# Designing a nanobody against ribosomal protein S8

The target was 30S ribosomal protein S8 from Candidatus Parvarchaeota, an RNA-binding component of the small ribosomal subunit. The site spanned a helix, the strand beside it and the adjoining loops.

Target sequence: MTDQVSNALNVIFTSKISAKKECIITPMSNFILKILDIMNKGGYIDKYEVINDARGGFIKVTMNENLNKCKSIRPRLPVKINEIQKYEERFLPAIGFGMLIISTSKGLMTNAEARQNGIGGNLIAYVY

Starting nanobody: EVQLVESGGGLVQAGGSLRLSCVASGIDLEEALIAWYRQPPGNERDWVATIVLSSESYADSVKGRFTVSRDNAKNTLYLQMNSLEPEDTATYYCWDKERKIWGQGTLVTVSS

Predicted structure:
Amino acid sequence: MTDQVSNALNVIFTSKISAKKECIITPMSNFILKILDIMNKGGYIDKYEVINDARGGFIKVTMNENLNKCKSIRPRLPVKINEIQKYEERFLPAIGFGMLIISTSKGLMTNAEARQNGIGGNLIAYVY
Amino acid sequence: EVQLVESGGGLVQAGGSLRLSCVASGIDLEEALIAWYRQPPGNERDWVATIVLSSESYADSVKGRFTVSRDNAKNTLYLQMNSLEPEDTATYYCWDKERKIWGQGTLVTVSS
Repeated sequence: MTDQVSNALNVIFTSKISAKKECIITPMSNFILKILDIMNKGGYIDKYEVINDARGGFIKVTMNENLNKCKSIRPRLPVKINEIQKYEERFLPAIGFGMLIISTSKGLMTNAEARQNGIGGNLIAYVY
Repeated sequence: EVQLVESGGGLVQAGGSLRLSCVASGIDLEEALIAWYRQPPGNERDWVATIVLSSESYADSVKGRFTVSRDNAKNTLYLQMNSLEPEDTATYYCWDKERKIWGQGTLVTVSS
């Protein structure tokens, strides 16, 4: 079975290092769309658009200069609210730089949002 | 059980405007991928617009004239159609990608 999150983030990262203006993500899923929405709100991509065509649909991601790296965290690691800093230090290059995407009982959110809500979850990806 | 019900269609003169509604039951529109399609008489269904999360996208033929929006409190998707042309004549459907469910459609006729 294909890991859709890893594949999608790899396409984005590969497009970044190739200096492409856009990249195409398939297949669509709600989980991937939520990850892209978080990356967009964080300023790491300019936008994402769902394009429906005769062959199904795809997501067009418009790249920007702010993204340095993104990668799925596998295996997905449980994280308690008091452990978030440990994983920030492990996966992110500096304090206050980048973000972790965490799956919580209240949905997908960033490490900053998880702290604000006082909840933990499972680590999904890092972006910087 | 999931249902999508379109309304708001009718007869309008070229250059006019209409707002279509798609009321959903049994699903949460806030995170759903819902799209508008249209089927011109005697033709296949064509994609018009999609809304999901904070993303809106449009077919080239309707960009700048049509706007999709969502009212989460009413669980309703809207399609605002401005500057209508006779080529916009079609039955308009909303579609839930995940469940592959279509509404019954609402007919829009644009007269010259």

Residues are numbered sequentially along each chain, not by an antibody scheme. Nothing was measured at the bench: all structures and outcomes came from a predictive model.

The target's helix presented Asn30, Leu33, Lys34 and Asp37, and its strand ran from Tyr48 to Ile51, with Met28 and Asn52 in nearby loops. The nanobody's CDR2 loop lay across helix and strand, while CDR1 and CDR3 approached the start of the helix. Each variant was built on, and compared with, the best design up to that point, called the working design.

## CDR2 along the target strand

The first variant put arginine in place of Ser55 and tryptophan in place of Ser57, both in CDR2, and leucine in place of Lys97 in CDR3. It ranked far worse. The serines had hydrogen-bonded to the target backbone at Tyr48 and Val50, respectively, and Lys97 had rested against target Met28. The model could no longer place the nanobody reliably, and no single mutation could be blamed.

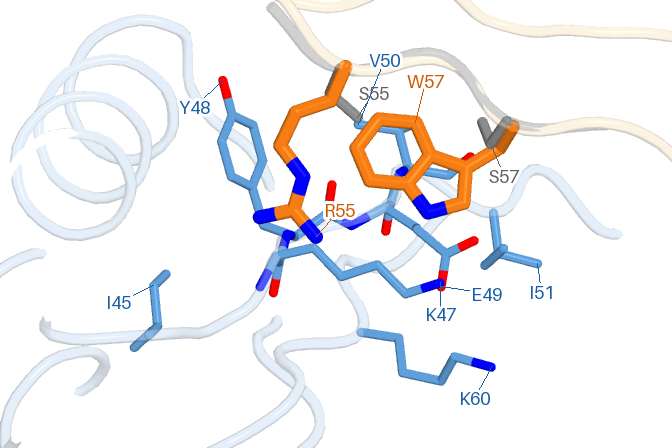
Arg55 and Trp57 overlaid on the earlier pose near target Tyr48 to Ile51, with old side chains gray, new ones orange and target residues blue. Only one of the repeated predictions is pictured each time, with dashes for its possible hydrogen bonds; only those that persist from model to model count as bonds in the text.

With threonine in place of Ser54, arginine in place of Ser55 and phenylalanine in place of Ser57, computed binding went down sharply. Ser54 had hydrogen-bonded to target Asp37, so three polar contacts were disturbed together, and no dependable pose emerged.

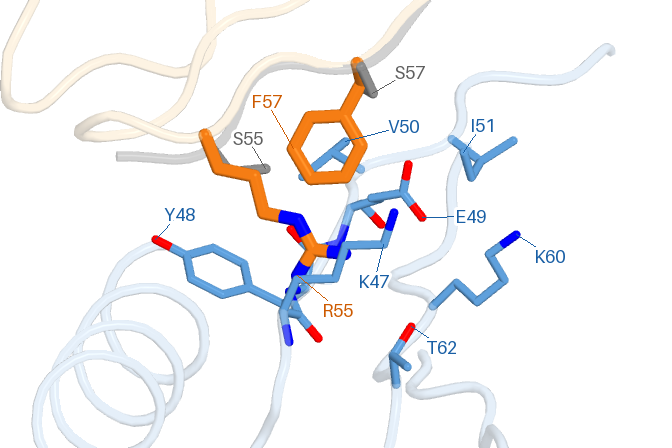
Arg55 and Phe57 superimposed on the earlier pose beside target Lys47 to Ile51.

Valine in place of Ser55, on its own, came out far behind in the prediction. Serine had both nestled against target Tyr48 and bonded to its backbone, whereas valine left the placement uncertain. Branched and lacking a hydroxyl, it probably suited this close, polar approach poorly.

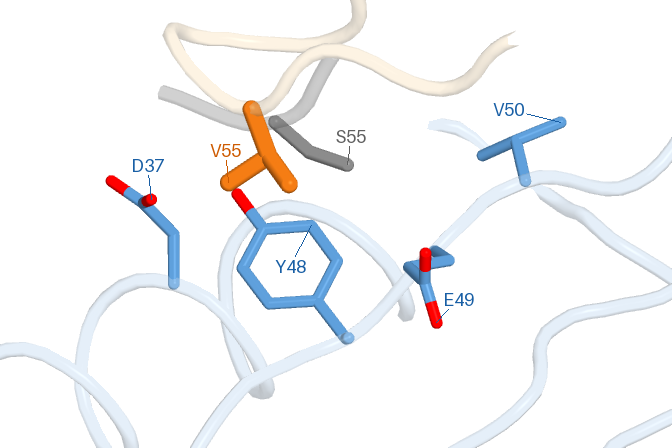
Val55 set onto the earlier pose near target Asp37, Tyr48, Glu49 and Val50.

## The loops around the helix and strand

Isoleucine in place of Leu33 in CDR1, alanine in place of Val52 and serine in place of Glu98 together ranked worse. Position 33 shifted from target Val50 to target Asn30 and Leu33. Ala52 gave up valine's packing on target Leu33 and only grazed the strand, while Ser98 kept the hydrogen bond to target Asn30. The binder's Ser57 gained contact with target Glu49, but its Glu31 stopped packing against target Lys34. Thinner hydrophobic packing may have contributed, though no mutation was tested separately.

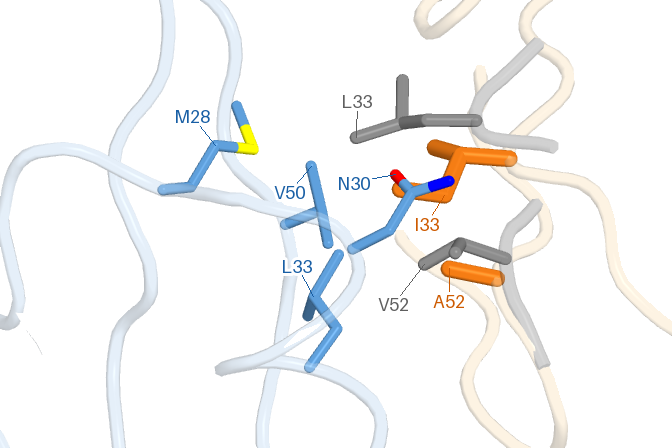
Ile33 and Ala52 with target Met28, Asn30, Leu33 and Val50.

Arginine in place of Glu56 in CDR2 was predicted to boost binding, and this variant became the working design. Glutamate had made no steady contact, and arginine merely brushed target Glu49, while the binder's Glu31 lost its packing on target Lys34. These contacts explained little, but exchanging a negative charge for a positive one near an acidic residue may have helped at a distance.

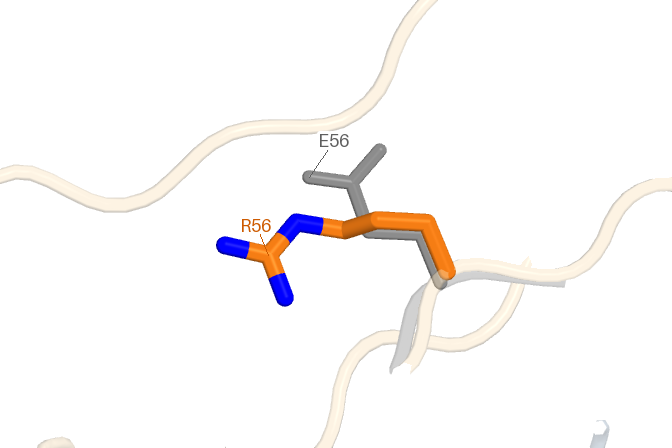
Arginine in place of Glu56, with no target residue near enough to be drawn.

Phenylalanine in place of the binder's Leu33 came out behind in the prediction. The ring kept leucine's contact with target Val50 and added target Met28 and Leu33, and the binder's Glu98 now packed against target Asn30. Wider contact thus brought no benefit, perhaps because a rigid ring fitted awkwardly here.

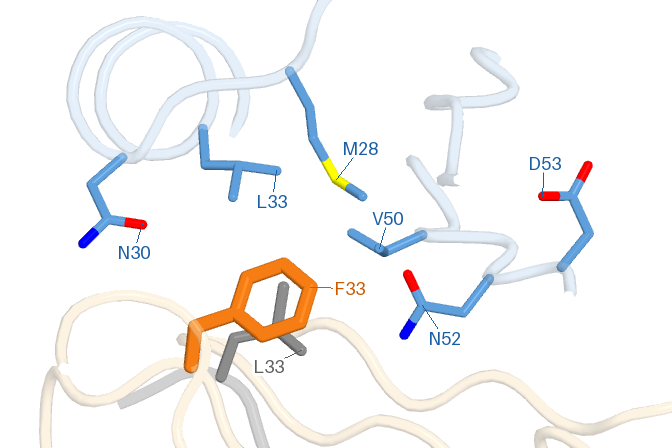
Phe33 among target Met28, Asn30, Leu33, Val50 and Asn52.

Asparagine in place of Ser54 ranked far worse. Serine had held target Asp37 through both side-chain and backbone hydrogen bonds, and without it the model found no convincing pose. Asparagine can also donate hydrogen bonds, so the short reach of serine seemed to matter as well as its polarity.

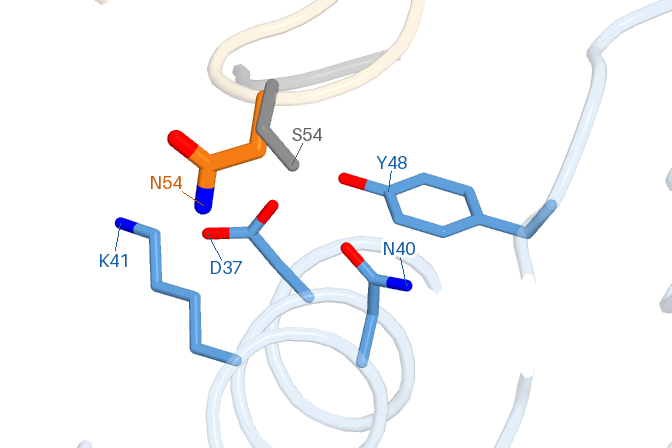
Asn54 overlaid on the earlier pose near target Asp37, Asn40, Lys41 and Tyr48.

Computed binding went up with leucine in place of Ile34, histidine in place of Lys97 and asparagine in place of Glu98, and all three were carried forward. The binder's position 34 had no steady contact before or after, and His97 lay against target Met28 as lysine had. Asn98 hydrogen-bonded to target Asn30, which Glu98 had only skimmed in the working design. Amides pair readily, making this a plausible source of the gain, but the credit belonged to the set.

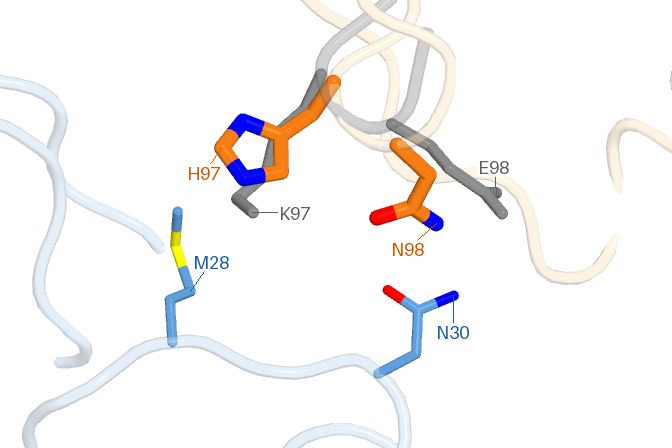
His97 and Asn98 beside target Met28 and Asn30.

## The CDR2 face and its neighbors

Isoleucine in place of Thr50, leucine in place of Ser55 and glutamine in place of Arg56 were predicted to diminish binding greatly. Thr50 had packed on target Val50 and hydrogen-bonded to target Asn52, Ser55 had held the strand at Tyr48, and Arg56 had lightly touched target Glu49. With two hydroxyls and a charge removed at once, the pose became unreliable.

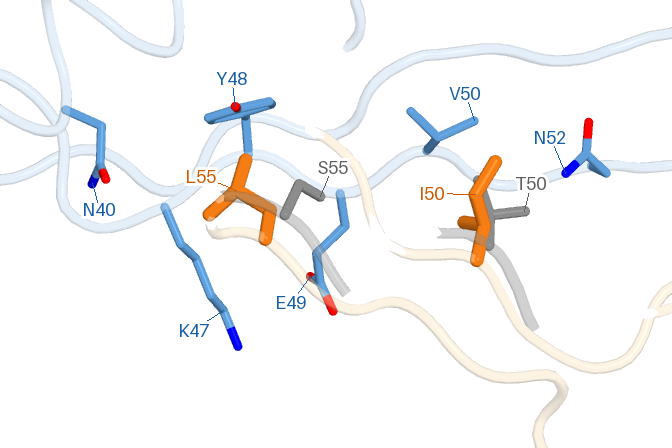
Ile50 and Leu55 placed on the earlier pose along target Lys47 to Val50 and Asn52.

Lysine in place of Ser57 sent computed binding steeply down. Serine had sat against target Glu49 while bonding to the backbone of target Val50. Lysine might have paired with that glutamate, yet no clear pose formed, suggesting that a long side chain could not preserve the close approach to the strand.

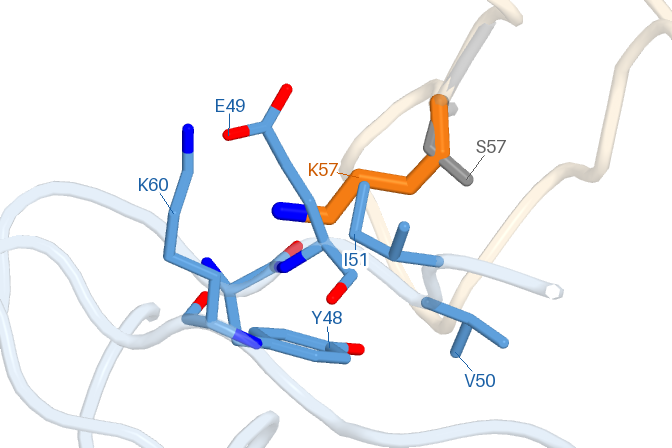
Lys57 superimposed on the earlier pose near target Tyr48 to Ile51 and Lys60.

A variant with arginine in place of Leu53, leucine in place of Ser57 and leucine in place of Asn98 ranked far worse. Leu53 had covered target Leu33, Lys34 and Asp37 on the helix, and the other two had hydrogen-bonded to target Val50 and Asn30. Charge replaced a hydrophobic contact and hydrocarbon replaced two polar ones, and the model could not settle on a placement.

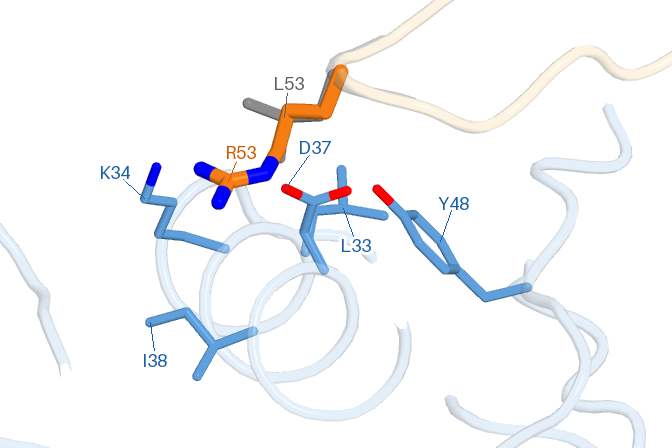
Arg53 set onto the earlier pose against target Leu33, Lys34, Asp37 and Ile38.

Arginine in place of Ser57 fell far behind in the prediction. No trustworthy pose replaced serine's contacts with target Glu49 and Val50. As with lysine, an opposite charge nearby apparently could not make up for losing a small hydrogen-bonding residue.

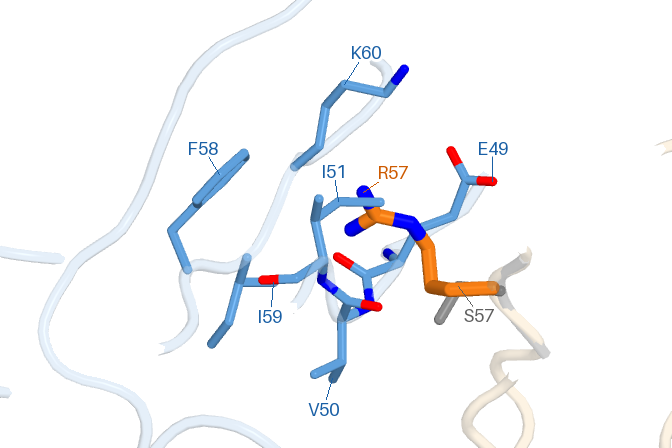
Arg57 overlaid on the earlier pose near target Glu49, Val50, Ile51 and Lys60.

Combining arginine in place of Glu31, asparagine in place of Ser55 and methionine in place of Ser57 was predicted to diminish binding severely. Glu31 had formed a salt bridge with target Lys34, which arginine would be expected to repel, and both serines on the strand were gone. Any of these could have left the pose as uncertain as it was.

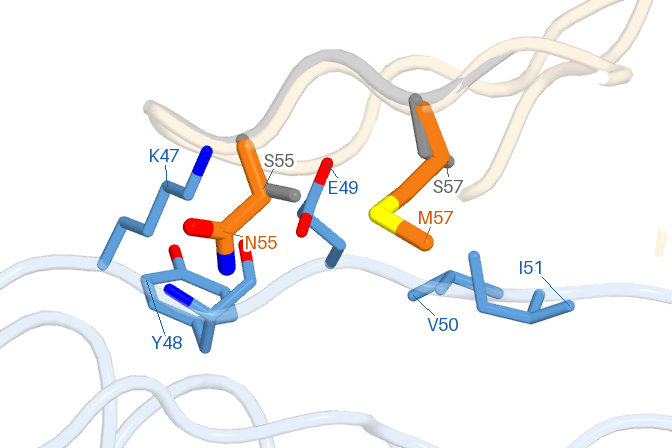
Asn55 and Met57 placed on the earlier pose beside target Lys47 to Ile51.

Computed binding also dropped a long way with lysine in place of Leu53, phenylalanine in place of Ser55 and tyrosine in place of Asn98. The old residues had gripped the target's helix, Tyr48 and Asn30, respectively. A positive charge near target Lys34 and two bulky rings were all possible culprits, but without a reliable pose they could not be told apart.

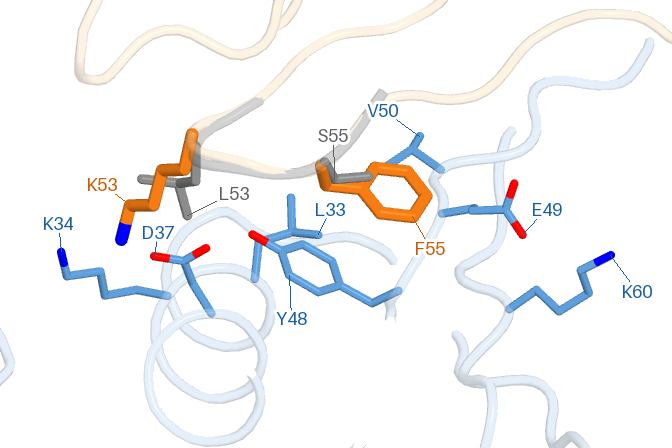
Lys53 and Phe55 superimposed on the earlier pose near target Leu33, Lys34, Asp37 and Tyr48.

## CDR1 and the adjacent CDR2 contacts

Glutamine in place of the binder's Leu33 came out ahead in the prediction and joined the working design. Leucine had by then been packing on target Met28, whereas glutamine only lightly touched target Met28, Asn30, Leu33 and Val50. New hydrogen bonds appeared elsewhere, from the backbone of the binder's Glu31 to target Asn30 and from its Ser54 to target Tyr48. A flexible, polar side chain may have let the neighboring loops settle better.

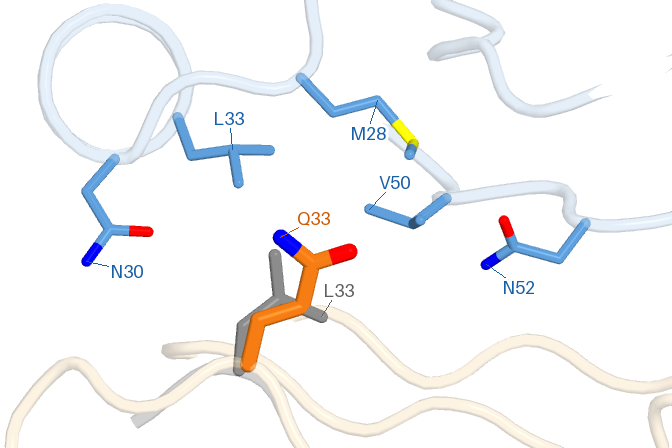
Gln33 among target Met28, Asn30, Leu33, Val50 and Asn52.

Histidine in place of Glu31, tryptophan in place of Thr50 and valine in place of Ser55 ranked far worse. The old residues had contacted target Asn30, Val50 and Tyr48, respectively, and the variant had no credible pose. Val55 alone had done as much earlier, so little could be learned about the other two.

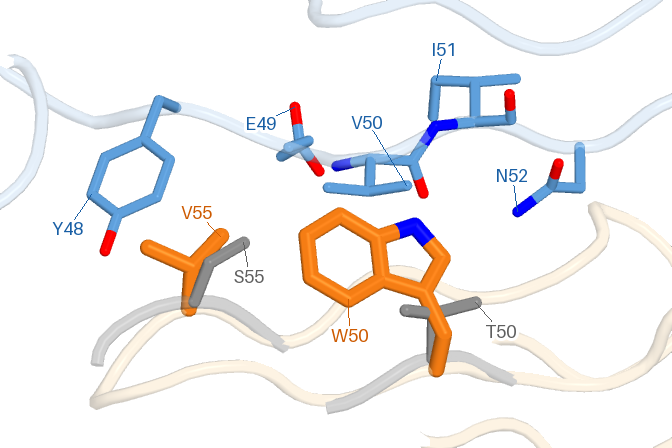
Trp50 and Val55 overlaid on the earlier pose along target Tyr48 to Asn52.

Leucine in place of Thr50 was by itself predicted to diminish binding greatly. Threonine had rested on target Val50, seemingly a good partner for leucine, yet the placement became doubtful. The position probably needed a compact side chain, a hydroxyl or both.

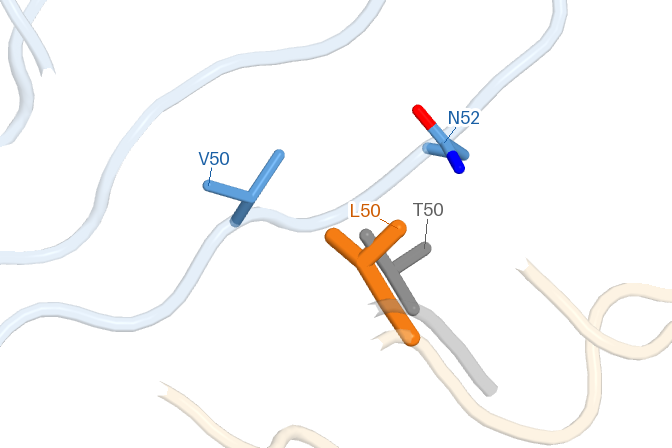
Leu50 next to target Val50 and Asn52.

With tryptophan in place of Glu31, tyrosine in place of Gln33 and arginine in place of Ser54, computed binding went far down. Trp31 packed on target Lys34 but lost the backbone bond to target Asn30. Tyr33 pressed against target Met28, Leu33 and Val50, which the binder's Val52 now also contacted. Arg54 made a salt bridge and a backbone hydrogen bond with target Asp37 and bonded to target Asn40, but it abandoned target Tyr48 and lay against the like-charged target Lys41. Repulsion and lost hydrogen bonds may have outweighed the additions.

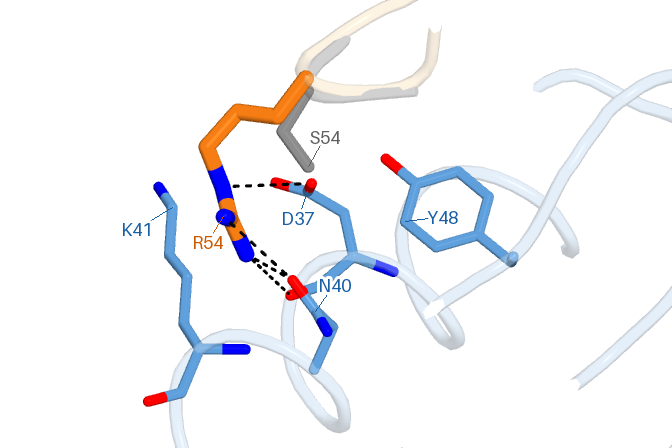
Arg54 with target Asp37, Asn40, Lys41 and Tyr48.

Histidine in place of Ser55 came out far behind in the prediction. Serine's snug, hydrogen-bonded contact with target Tyr48 gave way to an unresolved pose. Since histidine is polar too, its bulk was the likelier problem.

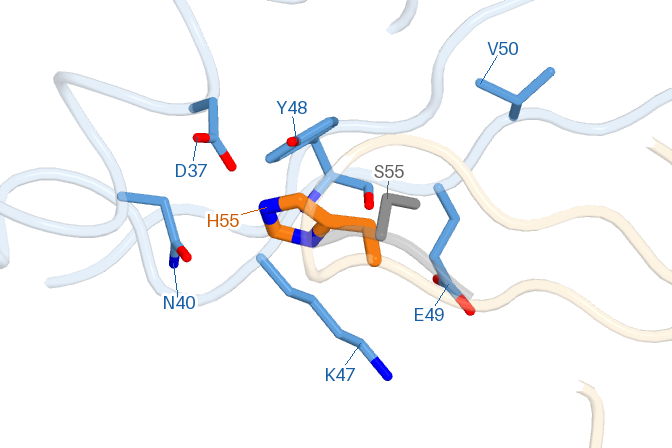
His55 set onto the earlier pose near target Asp37, Asn40 and Lys47 to Val50.

## The whole interface

The best design overall carried Gln33, Leu34, Arg56, His97 and Asn98. It ranked far better than the starting nanobody, and its interface was predicted with confidence.

Final nanobody: EVQLVESGGGLVQAGGSLRLSCVASGIDLEEAQLAWYRQPPGNERDWVATIVLSSRSYADSVKGRFTVSRDNAKNTLYLQMNSLEPEDTATYYCWDHNRKIWGQGTLVTVSS

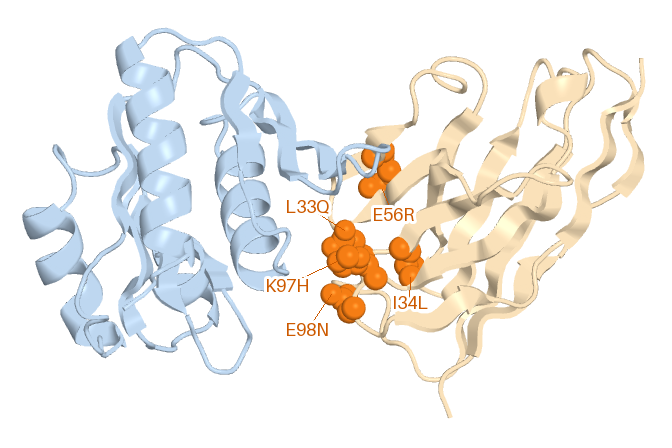
The final complex, with the target pale blue, the binder pale orange and side chains that differ from the start shown as orange spheres.

The predictions favored a binder with small hydroxyl side chains along CDR2: Ser54 bonding to target Asp37 and Tyr48, Ser55 and Ser57 bonding to the strand's backbone, and Thr50 against target Val50. Every variant that replaced any of these ranked far worse, and each position was also tested alone. Hydrophobic packing came from the binder's Val52 and Leu53 on the helix and framework Trp47 on target Ile51 and Asn52, although none of these was mutated singly.

Around that core, the predictions favored flexible, polar glutamine at binder position 33 and arginine over glutamate at 56. Target Asn30 was met by the backbone of the binder's Glu31 and by Asn98, whose benefit was never isolated. The changes to avoid were an aromatic ring at binder position 33 and larger side chains at 50, 54, 55 or 57, even where an extra contact or salt bridge looked within reach.